Antibody Fv variants against a DUF1330 domain-containing protein

A methionine on a strand, lying beside a proline and a phenylalanine from a neighbouring helix, gave this site a hydrophobic centre within a polar and charged rim. The target was a DUF1330 domain-containing protein from Pseudomonadota, and the binder was an antibody Fv. All structures and outcomes described here were predicted by a model, and none was measured.

Target sequence: MAAYVVITREKTLDPAKLDEYKQVAPATFERHPVMMLASHGRKEVVEGPPIDEILILEFASYDEAIAWYRSPEYQAVSETRLQGGEYRIIITEGLTAM

Starting design: VH: EVQLVQSGAEVKKPGSSVKVSCKASGGNIRNYGLSWVRQAPGQGLEWMGAIFLGLDTPNYAQKFQGRVTITADESTSTAYMELSSLRSEDTAVYYCARSKNYSLNFLYWGQGTLVTVSS VL: NFMLTQPHSVSESPGKTVTISCTRSSGSITSLYVQWYQQRPGSAPTTVIYEDDERPSGVPDRFSGSIDSSSNSASLTISGLKTEDEADYYCQSLDNSLHSAVFGGGTKLTVL

Predicted starting complex, target first:
């Protein structure tokens, strides 16, 4: 079953650090294939606190999404991401594709 | 079927700019990178930079930083490479290349665009 | 910050096997995937191997890729050589510290 990673940036702290992160993060997907389902499109927070950004990633399985997030290569670049912002990241198993 | 179709050959004078287009078919442009690779006559392949629309940033080789601008138009599935302050050593064939994902592992190549810089 | 070194040229007879090496100067060859591109004269490159040893659809199985961690190198092997295999061959890998592509210098294969 596919799995989804829902990423919200709750607060932006340092845009320069986010720019740095964005330049190095793509390499972390080389061994962890991903599909972007939502990125930089129209959004509206219809309930709850405001957010600055949302991304939705799809991985082939829950285990693959976890393996990417916990990978040494991703964990190294995530330190830069956390200098750039405050995040909520949730990994969830999806339903069987029809 | 994935295809990358580039704009036609260009002849430019030193000091000018060139903008080469690459129309991509097959797949969602947000889910892969589009790179530009050039090859001077008799020389090897040289990576210039890439755009990753899903990651909201272009990435440029240090050699071209400040002279190259890589953009894409999602609605037409077209990437662009603009090289400014042209010199004779910029004479080359310019290729676009598409990776499998957000890596730089090129699976598909455009036909190439010859840019000749001469006075 | 690394280089990929290939022999400048190799040659072999039709029907034989040739191996083209690609040696990484620093860091491990296994850290990120290696690709191989074929470029016939006057033509755009085409991908013959990606992700170390995978063939795109349409590439004959006589093309194979391998990694040798002990020599810190990748290899492209072409068996059953045909005259149509005469081309330049480039290896390539990712430099994740710069998120940039690094190409080898290229190898001219002559089939005599």
């Amino acid at each position: 079953m596919a799995a989804y990673v829902v990423i919200t940036r709750e607060k932006t702290l340092d845009p320069a650090k986010l720019d740095e992160y964005k330049q190095v993060a793509p390499a972390t997907f080389e061994r962890h294939p991903v599909m972007m389902l939502a990125s930089h499109g129209r959004k509206e927070v219809v309930e709850g606190p405001p957010i600055d950004e949302i991304l939705i990633l799809e991985f082939a399985s829950y285990d693959e999404a976890i393996a990417w997030y916990r990978s040494p290569e991703y964990q190294a670049v995530s330190e830069t991401r956390l200098q750039g912002g405050e995040y909520r990241i949730i990994i969830t198993e999806g339903l069987t594709a029809m | 079927e994935v295809q990358l179709v580039q704009s036609g050959a260009e002849v430019k004078k030193p000091g000018s700019s060139v903008k080469v287009s690459c129309k991509a078919s097959g797949g969602n442009i947000r889910n892969y990178g589009l790179s530009w690779v050039r090859q001077a006559p008799g020389q090897g392949l040289e990576w210039m930079g890439a755009i990753f629309l899903g990651l909201d940033t272009p990435n440029y080789a240090q050699k071209f930083q400040g002279r190259v601008t890589i953009t894409a138009d999602e609605s037409t599935s077209t990437a662009y490479m603009e090289l400014s302050s042209l010199r004779s050593e910029d004479t080359a064939v310019y290729y676009c290349a598409r990776s499998k994902n957000y890596s730089l592992n090129f699976l598909y190549w455009g036909q190439g665009t010859l840019v000749t810089v001469s006075s | 910050n690394f280089m990929l070194t290939q022999p400048h040229s190799v040659s072999e007879s039709p029907g034989k096997t040739v191996t083209i090496s690609c040696t990484r100067s620093s860091g491990s060859i296994t850290s990120l995937y290696v690709q191989w591109y074929q470029q016939r004269p006057g033509s755009a490159p085409t991908t013959v191997i990606y992700e170390d040893d995978e063939r795109p659809s349409g590439v004959p199985d006589r093309f194979s890729g391998s990694i040798d961690s002990s020599s810190n190198s990748a290899s492209l092997t072409i068996s059953g050589l045909k005259t149509e295999d005469e081309a330049d061959y480039y290896c390539q890998s990712l430099d994740n510290s710069l998120h940039s592509a690094v190409f080898g210098g290229g190898t001219k294969l002559t089939v005599l």

Binder residues are marked HC (heavy chain) or LC (light chain), and unmarked residues belong to the target. Numbering runs sequentially along each chain and follows no antibody scheme.

At the start, the HC loops covered that methionine, Met36, with Pro26, Phe29 and Val34, and reached out to Lys22, Ser39 and His40. The LC loops lay along the helix and the loop after it, from Pro26 to Arg31. Each round was compared with the baseline, the best design so far, and its changes were carried forward only if it ranked higher.

Round 1 put tryptophan in place of HC Arg30 in CDR-H1 and phenylalanine in place of HC Leu55 in CDR-H2. The ranking hardly moved. The arginine's hydrogen bonding to Ser39 disappeared, while the phenylalanine added Ala25 and Phe29 to the leucine's contacts with Pro26 and Met36. A polar loss may have offset a packing gain, though neither change was tested alone.

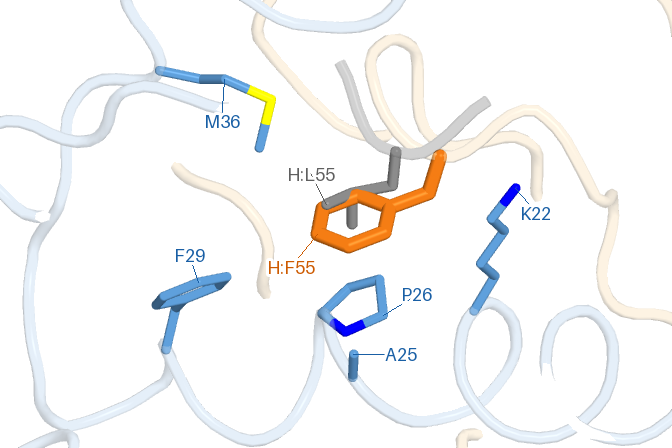
Phenylalanine in place of HC Leu55 near Ala25, Pro26, Phe29 and Met36, with the old side chain gray, the new one orange and target residues blue. Only one of the repeated predictions is pictured each time, with dashes for its possible hydrogen bonds; the description keeps to bonds found in a majority of the models.

Round 2, with valine in place of LC Tyr33 in CDR-L1, ranked lower. The tyrosine had rested against Glu30 and Arg31 and hydrogen-bonded to Glu30 through its backbone. The variant could not be placed reliably, so it remained an inference that a short, branched side chain covered this edge poorly.

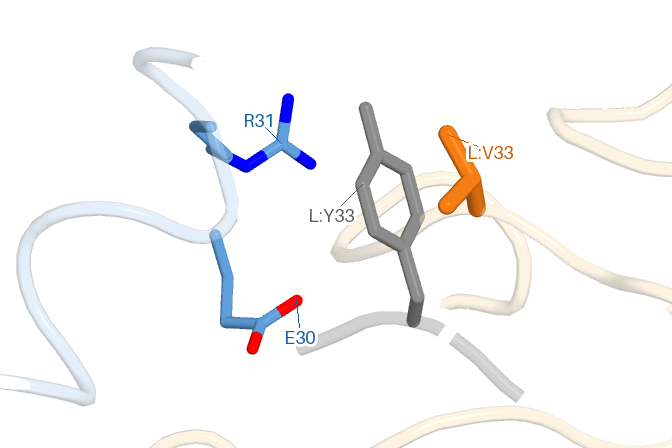
Valine in place of LC Tyr33, with Glu30 and Arg31.

In round 3, tyrosine in place of LC Leu32 in CDR-L1 was predicted to be harmless but no help. Either side chain lay against Glu30, so the ring found no new partner, and HC Ser103 lost its hydrogen bond to that glutamate.

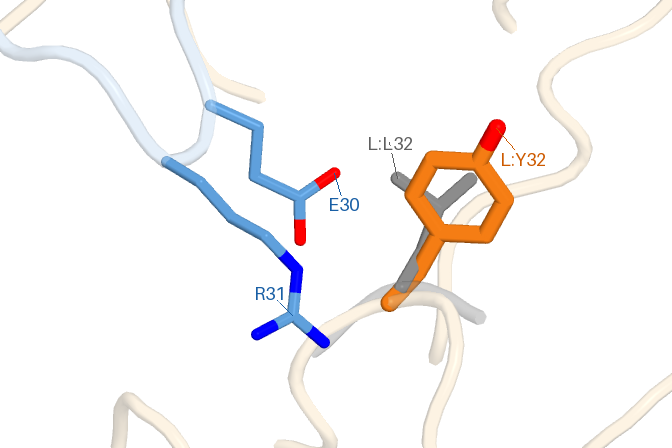
Tyrosine in place of LC Leu32, beside Glu30 and Arg31.

Round 4 combined alanine in place of HC Pro58 in CDR-H2 with phenylalanine in place of HC Tyr102 in CDR-H3. It came out far ahead in the prediction and became the baseline. The proline had only grazed Gln23, whereas the alanine's backbone hydrogen-bonded to it. HC Asn59 also gained a bond to the Gln23 backbone, and HC Asp56 settled against Lys22. The phenylalanine kept the tyrosine's partners, Phe29, Val34 and Met36. Removing proline frees a backbone NH, and removing a hydroxyl may suit a nonpolar patch, so either change could have contributed.

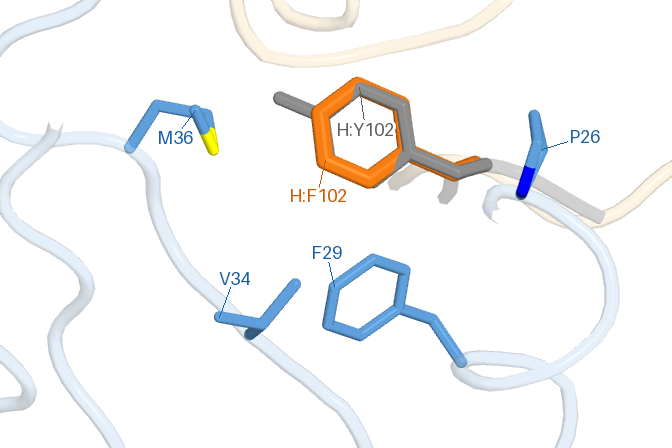
Phenylalanine in place of HC Tyr102, among Pro26, Phe29, Val34 and Met36.

Round 5 put asparagine in place of HC Thr57 and leucine in place of HC Ala58, and predicted binding was much weaker. The threonine had touched Lys22 and bonded to Gln23; the asparagine instead bonded to the Lys22 backbone and touched Pro26. The leucine kept the backbone bond to Gln23, but HC Asn59 lost its own bond there and HC Phe52 left Pro26, suggesting that CDR-H2 sat less well on the helix.

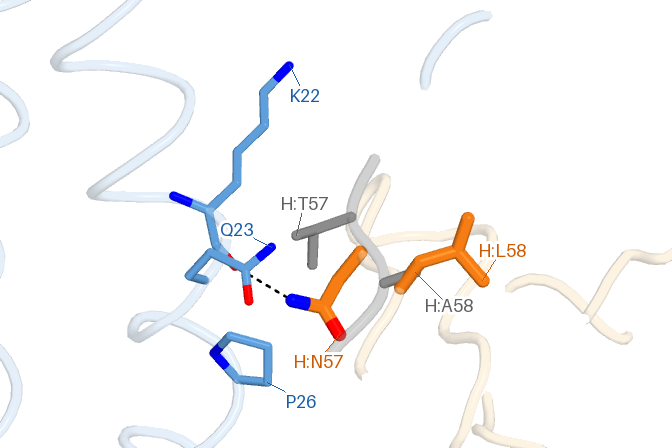
Asparagine in place of HC Thr57 and leucine in place of HC Ala58, with Lys22, Gln23 and Pro26.

With lysine in place of HC Arg30 and glutamate in place of HC Phe102, round 6 ranked lower. The lysine preserved the bond to the Ser39 backbone, but the glutamate touched only Val34, giving up Phe29 and Met36. A carboxylate on a hydrophobic patch seemed the likelier cost, and new hydrogen bonds elsewhere did not make up for the pair.

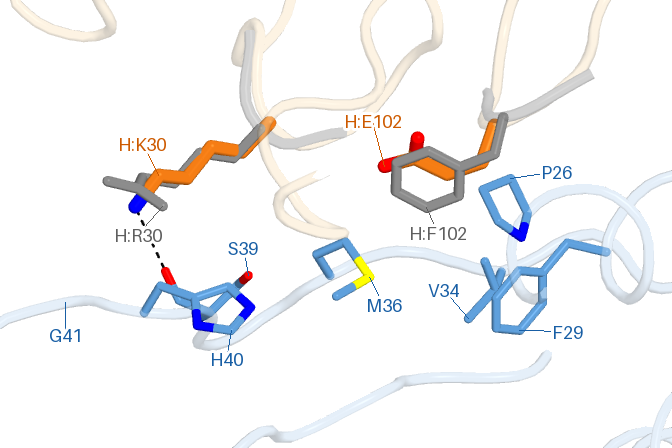
Glutamate in place of HC Phe102 and lysine in place of HC Arg30, with Phe29, Val34, Met36 and Ser39.

Round 7 introduced valine in place of HC Leu55 and arginine in place of HC Ser103 in CDR-H3. It fell far behind in the prediction. The leucine had by now spanned Pro26, Phe29 and Met36, while the shorter valine reached only Pro26. The arginine lay against Glu30 and bonded to its backbone, where the serine had made slight contact, but LC Tyr33 lost its packing there. Thinner hydrophobic cover and crowding at Glu30 were both plausible causes.

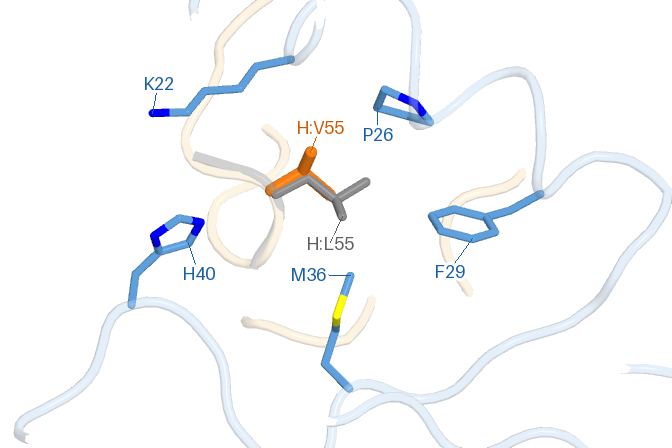
Valine in place of HC Leu55, near Pro26, Phe29 and Met36.

Round 8 tried tyrosine in place of HC Ala58 and valine in place of HC Phe102, a pair predicted to be harmful. The tyrosine retained the backbone bond to Gln23. The valine held Val34 and Met36 and added a main-chain bond with Val34, but missed Phe29. HC Asn31 also stopped packing against Met36 and HC Asn59 lost its bond to Gln23, so the cost may have been spread across the HC loops.

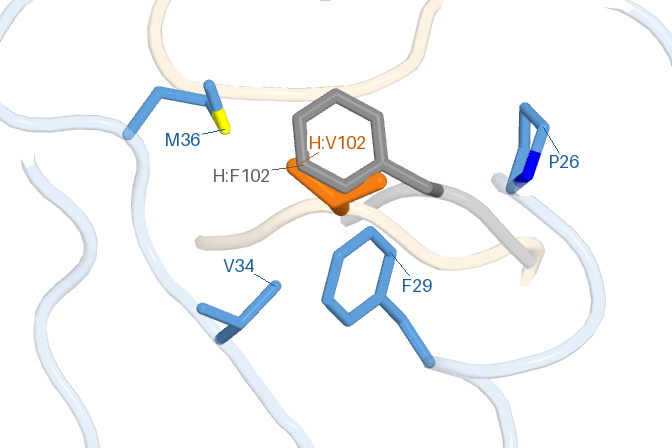
Valine in place of HC Phe102, with Pro26, Phe29, Val34 and Met36.

In round 9, arginine in place of HC Phe52 in CDR-H2 ranked far lower. Both residues touched Pro26, but with arginine HC Phe102 came off Phe29 and HC Asn59 lost its bond to Gln23. An aromatic face suits a proline ring, and a flexible, charged replacement probably also unsettled its neighbours.

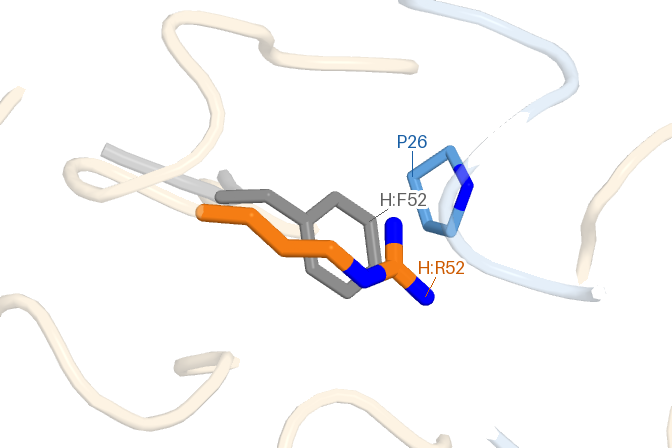
Arginine in place of HC Phe52, beside Pro26.

Round 10 put leucine in place of HC Phe52 and threonine in place of HC Asn105 in CDR-H3. Predicted binding was weaker. The leucine still met Pro26, and the threonine gave up only a marginal contact with Glu30, so the contacts did little to explain the drop.

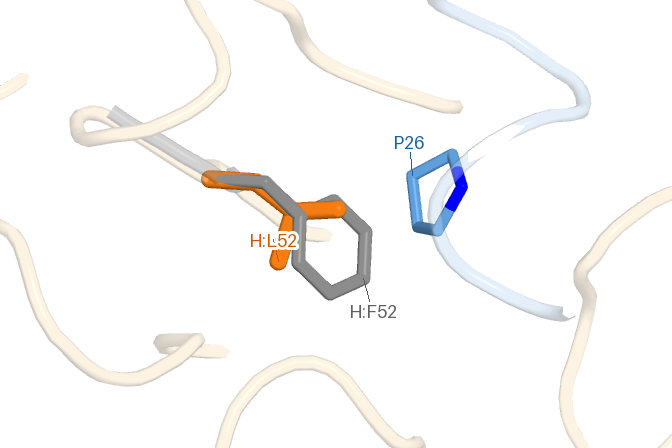
Leucine in place of HC Phe52, beside Pro26.

Round 11 paired arginine in place of LC Leu32 with phenylalanine in place of LC Leu94 in CDR-L3. It ranked higher, and both changes entered the baseline. The arginine kept the packing against Glu30 and added a salt bridge to it, while the phenylalanine, like the leucine before it, only brushed that residue. Charge pairing was the visible difference, although its share of the gain was not isolated.

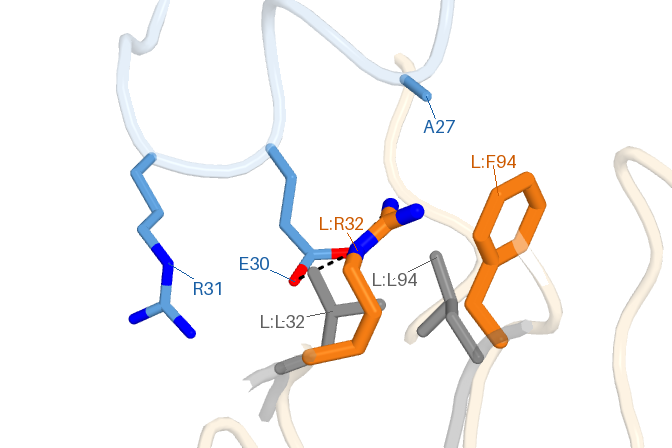
Arginine in place of LC Leu32 and phenylalanine in place of LC Leu94, with Ala27, Glu30 and Arg31.

In round 12, glycine in place of LC Leu98 in CDR-L3 was predicted to be helpful and was carried forward. The leucine had made no lasting contact, and the glycine merely skimmed Gln23, Val24 and Ala27. Elsewhere, HC Phe102 gained Pro26 and LC His99 bonded to Gln23, while HC Thr57 and HC Ala58 lost their bonds to Gln23 and LC Arg32 lost its salt bridge. A smaller, more flexible residue may have let the whole Fv settle differently.

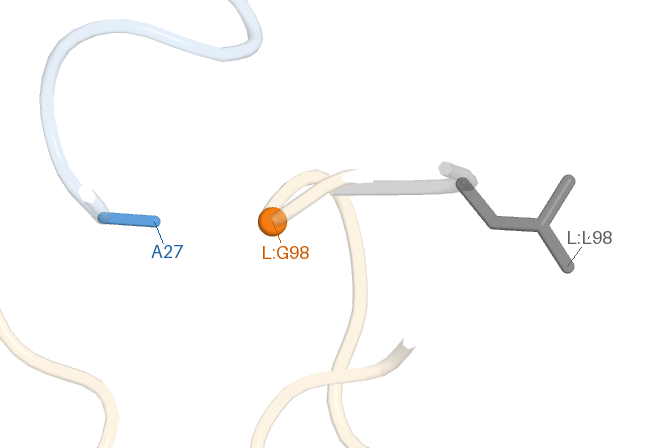
Glycine in place of LC Leu98 near Ala27, with the old binder laid onto the new pose.

Round 13, with methionine in place of LC Tyr33, came out about level, leaving the baseline unchanged. Methionine reproduced both the backbone bond to Glu30 and the packing against Glu30 and Arg31. Set beside the earlier valine, this suggested that reach mattered more here than an aromatic ring.

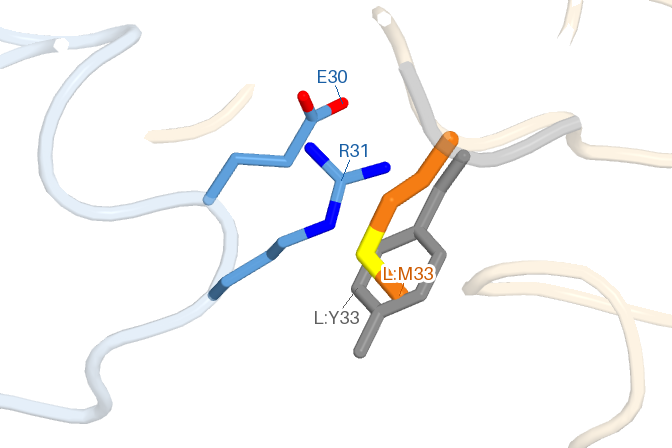
Methionine in place of LC Tyr33, with Glu30 and Arg31.

In round 14, aspartate in place of HC Asn31 in CDR-H1 made predicted binding much weaker. The aspartate kept the contact with Met35 and the bond to the Met36 backbone but no longer packed against Met36, and LC His99 lost its bond to Gln23. As the two side chains are nearly the same shape, the cost of burying a charge beside methionines was a likely explanation.

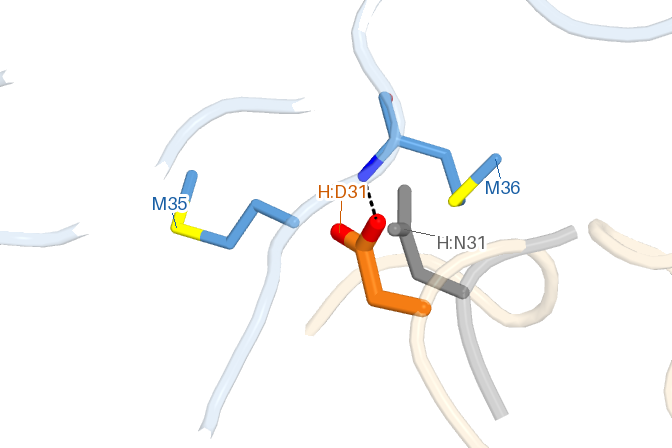
Aspartate in place of HC Asn31, next to Met35 and Met36.

Round 15 put methionine in place of HC Phe102 and ranked about the same, so phenylalanine stayed. Methionine let go of Pro26 but still spanned Phe29, Val34 and Met36. A long, pliable nonpolar chain could apparently stand in for the ring.

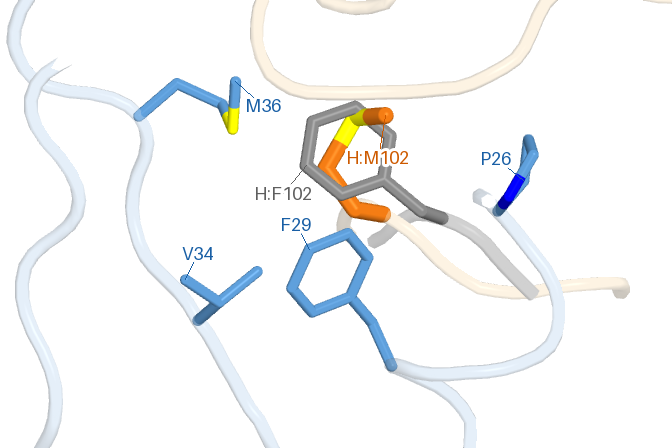
Methionine in place of HC Phe102, among Pro26, Phe29, Val34 and Met36.

Round 16 brought tyrosine in place of HC Asp56 in CDR-H2 and tyrosine in place of LC Ser31 in CDR-L1. The pair came out behind in the prediction. The HC tyrosine stayed on His40 and bonded to the Ser39 backbone, but the aspartate's salt bridge with Lys22 was gone. The LC tyrosine reached Glu73, whereas the serine had lightly touched Glu30 and Arg31. The new contacts may have been worth less than the lost charge pair.

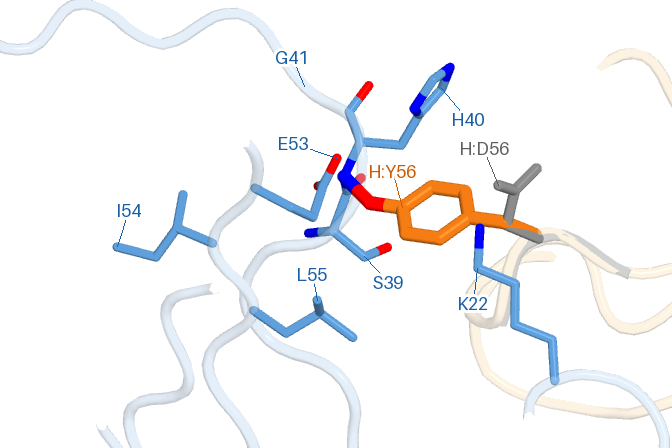
Tyrosine in place of HC Asp56, with Lys22, Ser39 and His40.

With tryptophan in place of HC Thr57 and leucine in place of HC Phe102, round 17 ranked far lower. The tryptophan traded Lys22 for Pro26 and bonded to the Gln23 backbone, while HC Asn59 lost its hold on Gln23. The leucine kept Val34 and Met36 but reached neither Pro26 nor Phe29. Excess bulk in CDR-H2, insufficient reach in CDR-H3 or both could have been responsible.

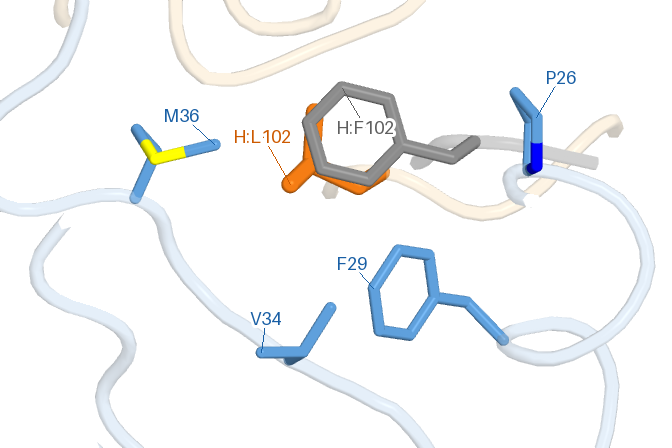
Leucine in place of HC Phe102, with Pro26, Phe29, Val34 and Met36.

The best design overall was the baseline set in round 12, which differed from the start at HC Ala58, HC Phe102, LC Arg32, LC Phe94 and LC Gly98. It ranked far higher than the starting design, and its interface was predicted with confidence.

Final design: VH: EVQLVQSGAEVKKPGSSVKVSCKASGGNIRNYGLSWVRQAPGQGLEWMGAIFLGLDTANYAQKFQGRVTITADESTSTAYMELSSLRSEDTAVYYCARSKNFSLNFLYWGQGTLVTVSS VL: NFMLTQPHSVSESPGKTVTISCTRSSGSITSRYVQWYQQRPGSAPTTVIYEDDERPSGVPDRFSGSIDSSSNSASLTISGLKTEDEADYYCQSFDNSGHSAVFGGGTKLTVL

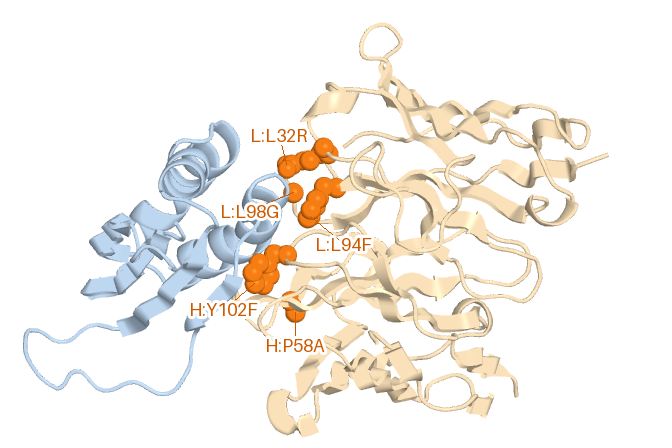
The whole final complex, with the target pale blue, the binder pale orange and side chains that differ from the start as orange spheres.

The predictions favored uncharged cover over the target's Pro26, Phe29, Val34 and Met36. That meant phenylalanine or methionine at HC 102, long enough to reach Phe29, with phenylalanine at HC 52, a hydrophobic residue with at least leucine's reach at HC 55, and neutral asparagine at HC 31. Around the rim they favored HC Asp56 opposite Lys22, HC Thr57 and HC Ala58 leaving room for HC Asn59 at Gln23, and tyrosine or methionine at LC 33 over Glu30 and Arg31. Glycine at LC 98 helped on its own, and LC Arg32 and LC Phe94 helped as a pair.

The clearest things to avoid were arginine at HC 52, aspartate at HC 31 and valine at LC 33, each tested alone. Paired changes argued less directly against short or acidic residues at HC 102, valine at HC 55 and added bulk at HC 56 to 58. Variants that gained polar contacts at the rim while losing cover of Phe29 or Met36 consistently ranked lower.